Q: What is the target, and where does the binder sit?

A: It is an N-acetyltransferase from Bradymonadales, possibly a single domain of it. The site spans strands, helices and neighbouring loops, and is faced mainly by the third helix of an 84-residue minibinder. All structures and outcomes here are computed, not measured.

Q: The target sequence is: MNLRFSGEQSPATLTDTDTDVVVSRIDFRTDGDTFFLDYLWTNPEFRGQGHAREMVDHFSAFVQTRGGRITPICGVARAMMQGDARYTDVLHVGLRPR

The starting binder is: NSEEELSDEDIALMMQISQLVDFAASVEDNKIARRLAEAIIKFVQKEKKEHADNPRMMAFLDRIENQLYDFLDFLDEEERKANQ

Structure prediction before any mutation:
């Protein structure tokens, strides 16, 4: 499976380039340098394969290239990110684990 | 036209379900969080039967169900870490 990330506009998508099937999606909003992660979605046909984590990693890298920070409004994404040090630099200061 | 709008009761239910999901995601004990997520999934599946003729409520319930399955996958990751 060859996955392409696209995040220039909401929703951000992770797409299998061989089939054009969207594997994961993030609905987001922006205000200044803050990216609000509103909803994380995994295609039901691809559950249990780590795509949600992969999508959050791609989104985080994208936000970092834009000099931004993520505020995870989605409680599931918040749980995934606050518990993992890989996101410390991209999380909004008030949400970073210390 | 008349079936496309959400009632105040529907909006309140949507808000309450969203709050339950957020609460489950905030629970520190992963075993309790899993039991809550599974219970909310059962409730959502029951509500999908009750709202089968309401496309906007069905779309919301599908979104919630997807979030909960992603949360279960997250909890599986946490269990693997704990068993190292």
């Amino acid at each position: 499976m060859n996955l392409r990330f696209s995040g220039e506009q909401s929703p951000a998508t992770l797409t299998d380039t061989d089939t054009d099937v969207v594997v994961s999606r993030i609905d987001f909003r922006t205000d200044g340098d803050t990216f609000f992660l509103d909803y994380l979605w995994t295609n039901p046909e691809f559950r249990g394969q780590g795509h949600a984590r992969e999508m959050v990693d791609h989104f985080s890298a994208f936000v970092q290239t834009r000099g931004g920070r993520i505020t995870p409004i989605c409680g599931v994404a918040r749980a995934m990110m606050q518990g993992d040090a890989r996101y410390t630099d991209v999380l909004h200061v008030g949400l970073r684990p210390r | 036209n008349s079936e496309e709008e959400l009632s105040d009761e529907d909006i309140a239910l949507m808000m309450q379900i969203s709050q339950l999901v957020d609460f489950a995601a905030s629970v520190e004990d992963n075993k309790i969080a899993r039991r809550l997520a599974e219970a909310i999934i059962k409730f959502v599946q029951k509500e999908k039967k009750e709202h089968a003729d309401n496309p906007r409520m069905m779309a919301f319930l599908d979104r919630i169900e997807n979030q909960l399955y992603d949360f279960l996958d997250f909890l599986d990751e946490e269990e693997r870490k704990a068993n190292q």

What does R63→Y do in the binder's third helix?

A: It is predicted to be damaging. Arginine forms a salt bridge with target D27, lies against target Y39 and makes a backbone hydrogen bond with it. Tyrosine keeps only the packing, so the lost polar contacts probably matter. The starting design remains the incumbent, the best so far.

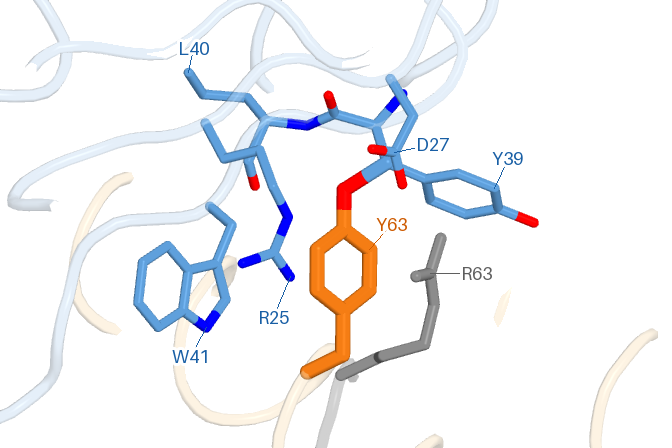
R63→Y near target R25, D27 and Y39, with the old side chain gray, the new one orange and target residues blue. Each close-up shows one of several predicted models, with close polar atoms joined by dashes; the text follows the consensus of the predictions, so the two can differ.

Q: What about N66→Y + Q67→V + K81→R, along the same helix?

A: Predicted binding is far weaker. In the incumbent, N66 rests on target W41, Q67 rests on target Y39, and K81 pairs with target D84. The variant cannot be placed reliably, so its contacts and the change responsible are unknown.

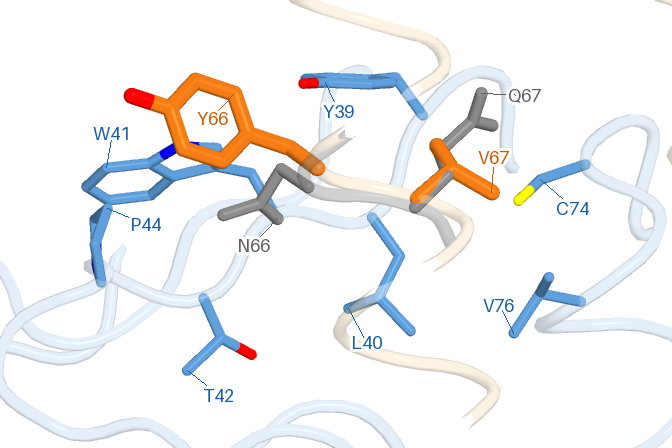
N66→Y + Q67→V near target Y39, W41 and T42.

Q: And L72→F, also in the third helix?

A: It is predicted to be advantageous, and becomes the incumbent. Neither side chain consistently touches the target, so contacts do not explain the gain. The larger ring may improve packing within the binder.

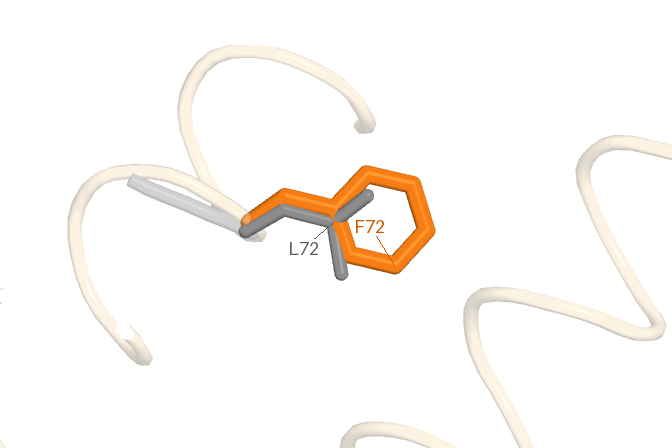
L72→F, with no target residue close enough to draw.

Q: How does Y69→E + D73→W fare?

A: This is expected to be a much weaker binder, and is dropped. E69 stays against target R47 and adds a salt bridge to it. W73 lies across target G48, G50 and R53, but loses aspartate's hydrogen bond to the G48 backbone. Losing that bond or the tyrosine ring may outweigh the new contacts.

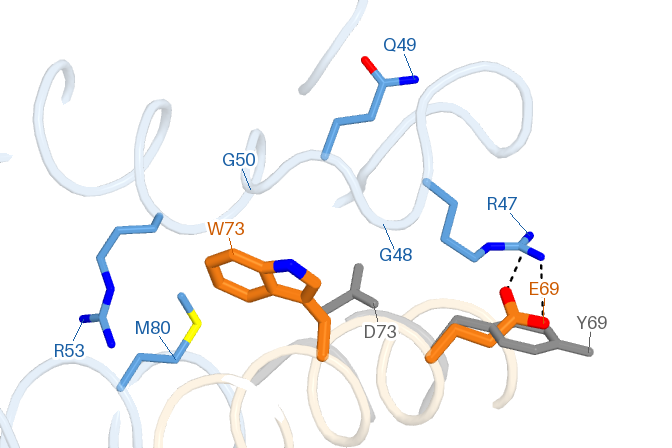
Y69→E + D73→W beside target R47, G48, G50 and R53.

Q: What happens with P55→K + D73→E?

A: The pair is predicted to be helpful, and both join the incumbent. Where aspartate bonds to the backbone of target G48, the longer glutamate rests on G48 and bonds to the backbone of target G50. Its reach may suit this loop. Binder position 55 stays off the target, but replacing proline could affect the third helix, so the credit is unresolved.

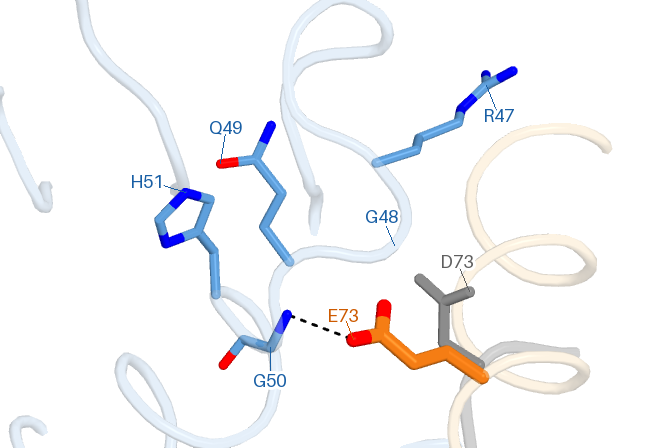
D73→E beside target R47, G48, Q49 and G50.

Q: What of H51→F, in the binder's second helix?

A: It is predicted to be tolerated, without a gain, and is not kept. Neither residue engages the target. Binder N66 picks up hydrogen bonds to the backbone of target L40 and T42, yet the outcome stays about level.

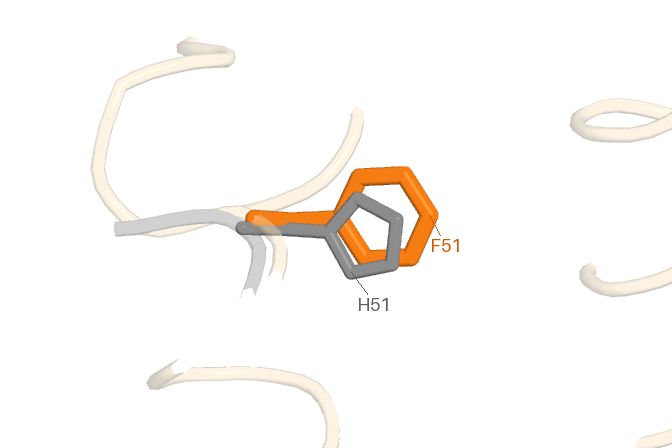
H51→F, with no target residue in drawing range.

Q: And N30→V + E50→K + D70→N?

A: Predicted binding is stronger, making this the incumbent. N70, in the third helix, keeps aspartate's hydrogen bond to target T42, adds one to the backbone of target L40, and touches target A52. An amide can donate hydrogen bonds as well as accept them, which plausibly suits this strand.

Elsewhere, binder A25 meets target V76, and binder N66 bonds to the T42 backbone. V30 and K50, in the second helix, stay off the target but may still contribute.

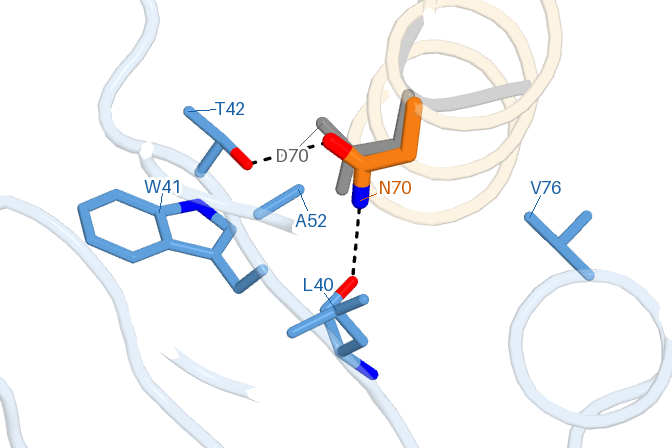
D70→N near target L40, T42 and A52.

Q: What follows from A25→E + Q67→L + E73→L?

A: The set is predicted to be severely damaging, and is discarded. In the incumbent, first-helix A25 nestles against target G75 and V76, Q67 lies against target Y39 and C74, and E73 bonds to the backbone of target G48. The binder now sits differently, and all these contacts disappear. Glutamate may be too large and charged for alanine's spot, and leucine's side chain cannot hydrogen bond, but no change is isolated.

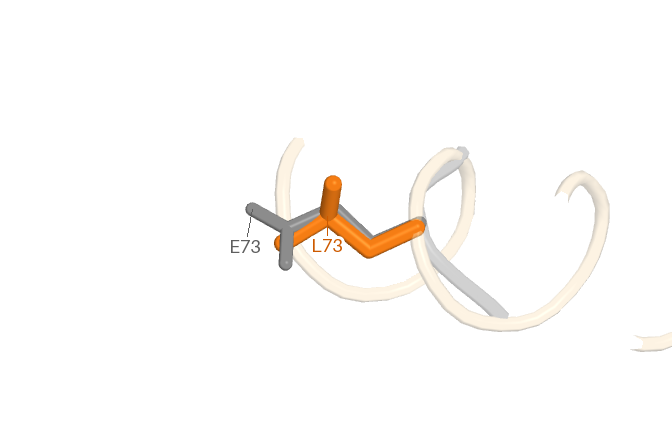
E73→L, with the old binder laid onto the new pose and no target residue near enough to draw.

Q: What about M15→A + Q16→R, in the first helix?

A: They are predicted to be harmless, though no improvement. Neither position holds the target before or after, and the incumbent stands.

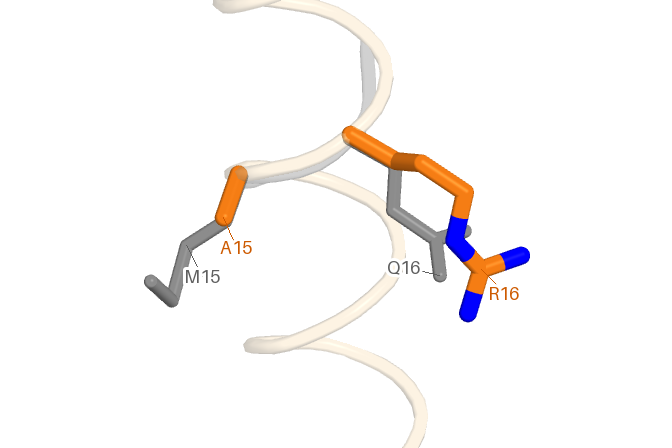
M15→A + Q16→R, with no target residue close enough to show.

Q: And E38→Q, in the second helix?

A: Predicted binding is about the same, so it is not adopted. The charge it removes has no regular partner on the target, and glutamine finds none either.

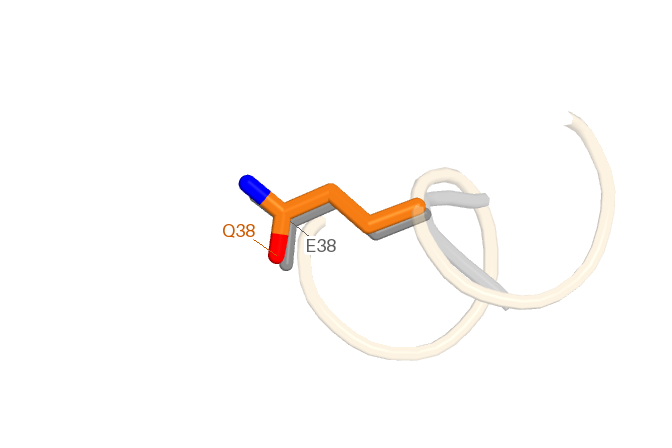
E38→Q, with no target residue within drawing distance.

Q: What does E38→Q + R56→A do?

A: The combination is predicted to be tolerated and leaves the incumbent in place. Binder position 56 is in the third helix but, like 38, outside the interface with either side chain.

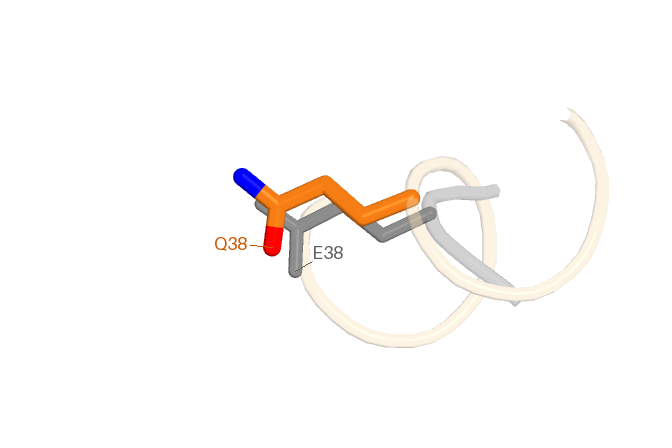
E38→Q from the paired trial, with no target residue near enough to show.

Q: How about A25→Q + R63→E + F71→M?

A: Expect a far weaker binder in the predictions; it is not kept. Q25 still meets target G75 and V76, and E63 keeps its contacts with target Y39. Reversing the charge removes a like-charge encounter with target R25, but also the salt bridge to target D27. M71 only grazes target V76, where phenylalanine sits against it, and binder K81 loses target D84. The D27 loss echoes R63→Y, though the other changes may share the blame.

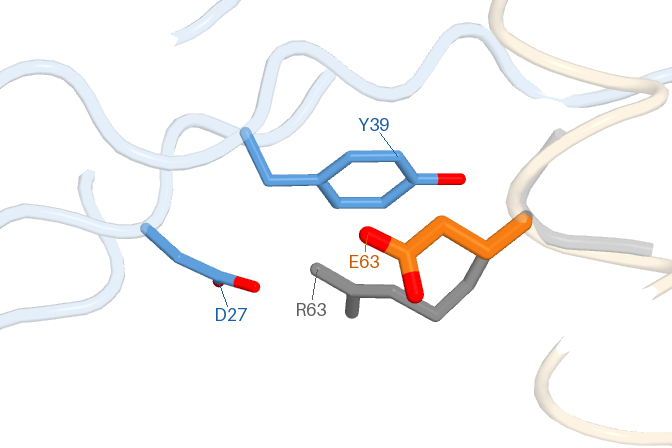
R63→E beside target D27 and Y39.

Q: And A25→N + F74→M + E77→R?

A: They are predicted to be very harmful, and are set aside. The pose shifts, and the changed positions all let go: A25's fit against target G75 and V76, F74's hydrophobic contact with target A79 and M80, and E77's salt bridge to target R53. Arginine facing R53 could be repelled, but its share cannot be separated.

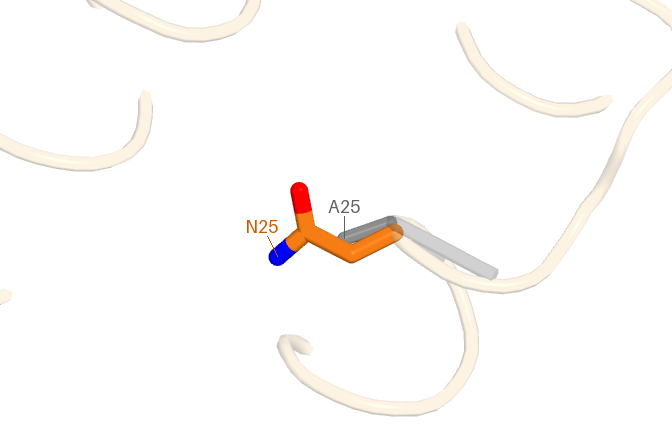
A25→N, with the old binder overlaid on the new pose and no target residue in drawing range.

Q: What comes of V27→I + K31→P, in a binder loop and the second helix?

A: Predicted binding is essentially unchanged, and neither is retained. Both positions stay clear of the target. Binder N70 loses touch with target A52, suggesting that this contact is dispensable.

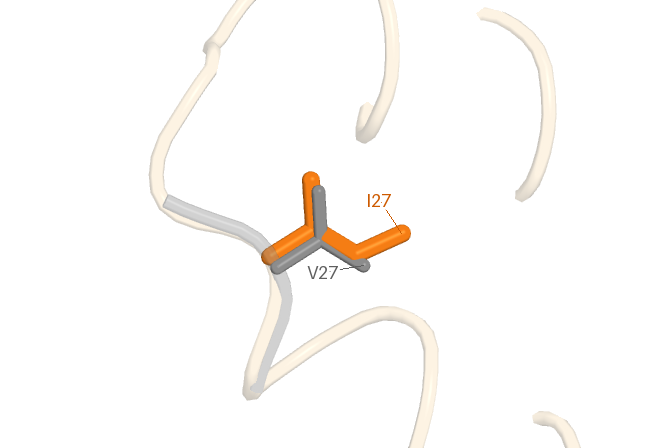
V27→I, with no target residue close enough to draw.

Q: What about Q16→R + R35→K?

A: These are predicted to be harmless, with no advantage over the incumbent. The positions, in the first and second helices, make no lasting target contact either way.

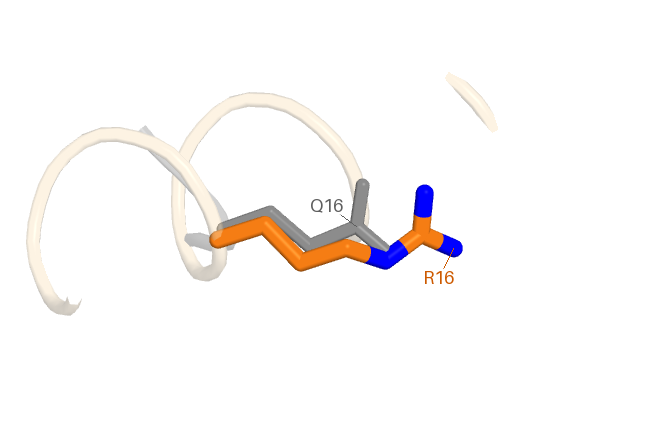
Q16→R, with no target residue near enough to show.

Q: And D62→V + Y69→F + F71→W, in the third helix?

A: This is expected to be a much weaker binder, and is not kept. V62 loses aspartate's faint contact with target Y39, while F69 still rests on target R47 and W71 on target V76. However, binder A25 leaves target G75 and V76, and binder N70 leaves target A52. The bulkier tryptophan may push the first helix away, though the loss of tyrosine's hydroxyl or of D62 could also matter.

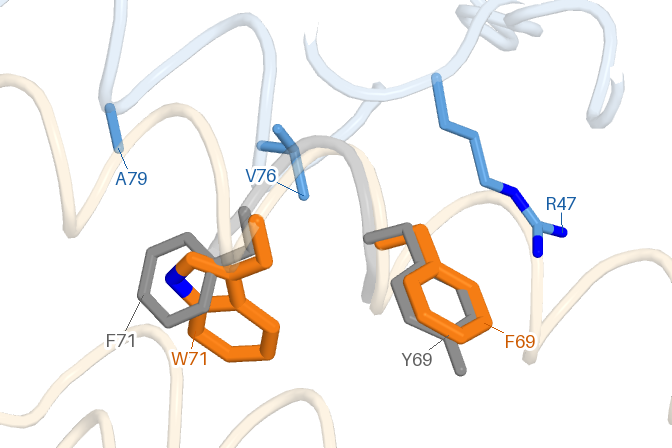
Y69→F + F71→W near target R47, V76 and A79.

Q: Which design is best overall?

A: The one carrying N30→V + E50→K + P55→K + D70→N + L72→F + D73→E. It is expected to be a far stronger binder than the start, and its interface is modelled confidently.

Its sequence is: NSEEELSDEDIALMMQISQLVDFAASVEDVKIARRLAEAIIKFVQKEKKKHADNKRMMAFLDRIENQLYNFFEFLDEEERKANQ

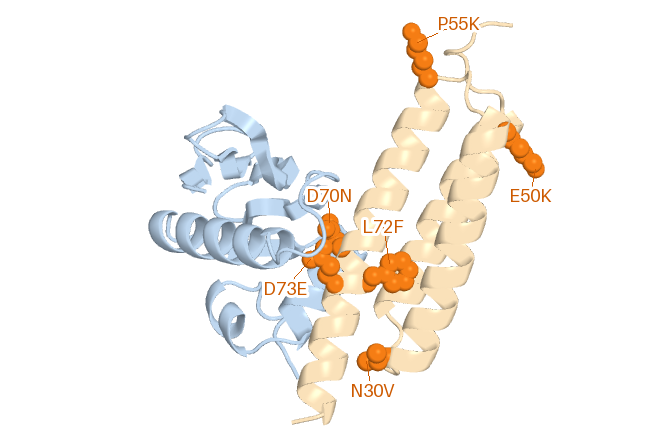
The whole final complex, with the target pale blue, the binder pale orange and side chains that differ from the start as orange spheres.

Q: What does this target want from a binder?

A: The predictions favor a helix combining polar anchors with aromatic packing. Along the target's strands, they favor binder R63 for D27 and Y39, and amides at binder 66, 67 and 70 for Y39 through T42. At the target's loop, binder Y69 covers R47 and E73 bonds to the backbone.

Against the target's helices, binder F71 meets V76, F74 meets A79 and M80, and the small A25 fits beside G75 and V76. Binder E77, K81 and E28 pair with target R53, D84 and R98, respectively. Away from the interface, F72 is favored.

The predictions argue against giving up arginine at binder 63. More tentatively, since these changes come in groups, they disfavor larger polar residues at 25, methionine or tryptophan at 71, hydrophobic residues at 73, methionine at 74 and a positive charge at 77.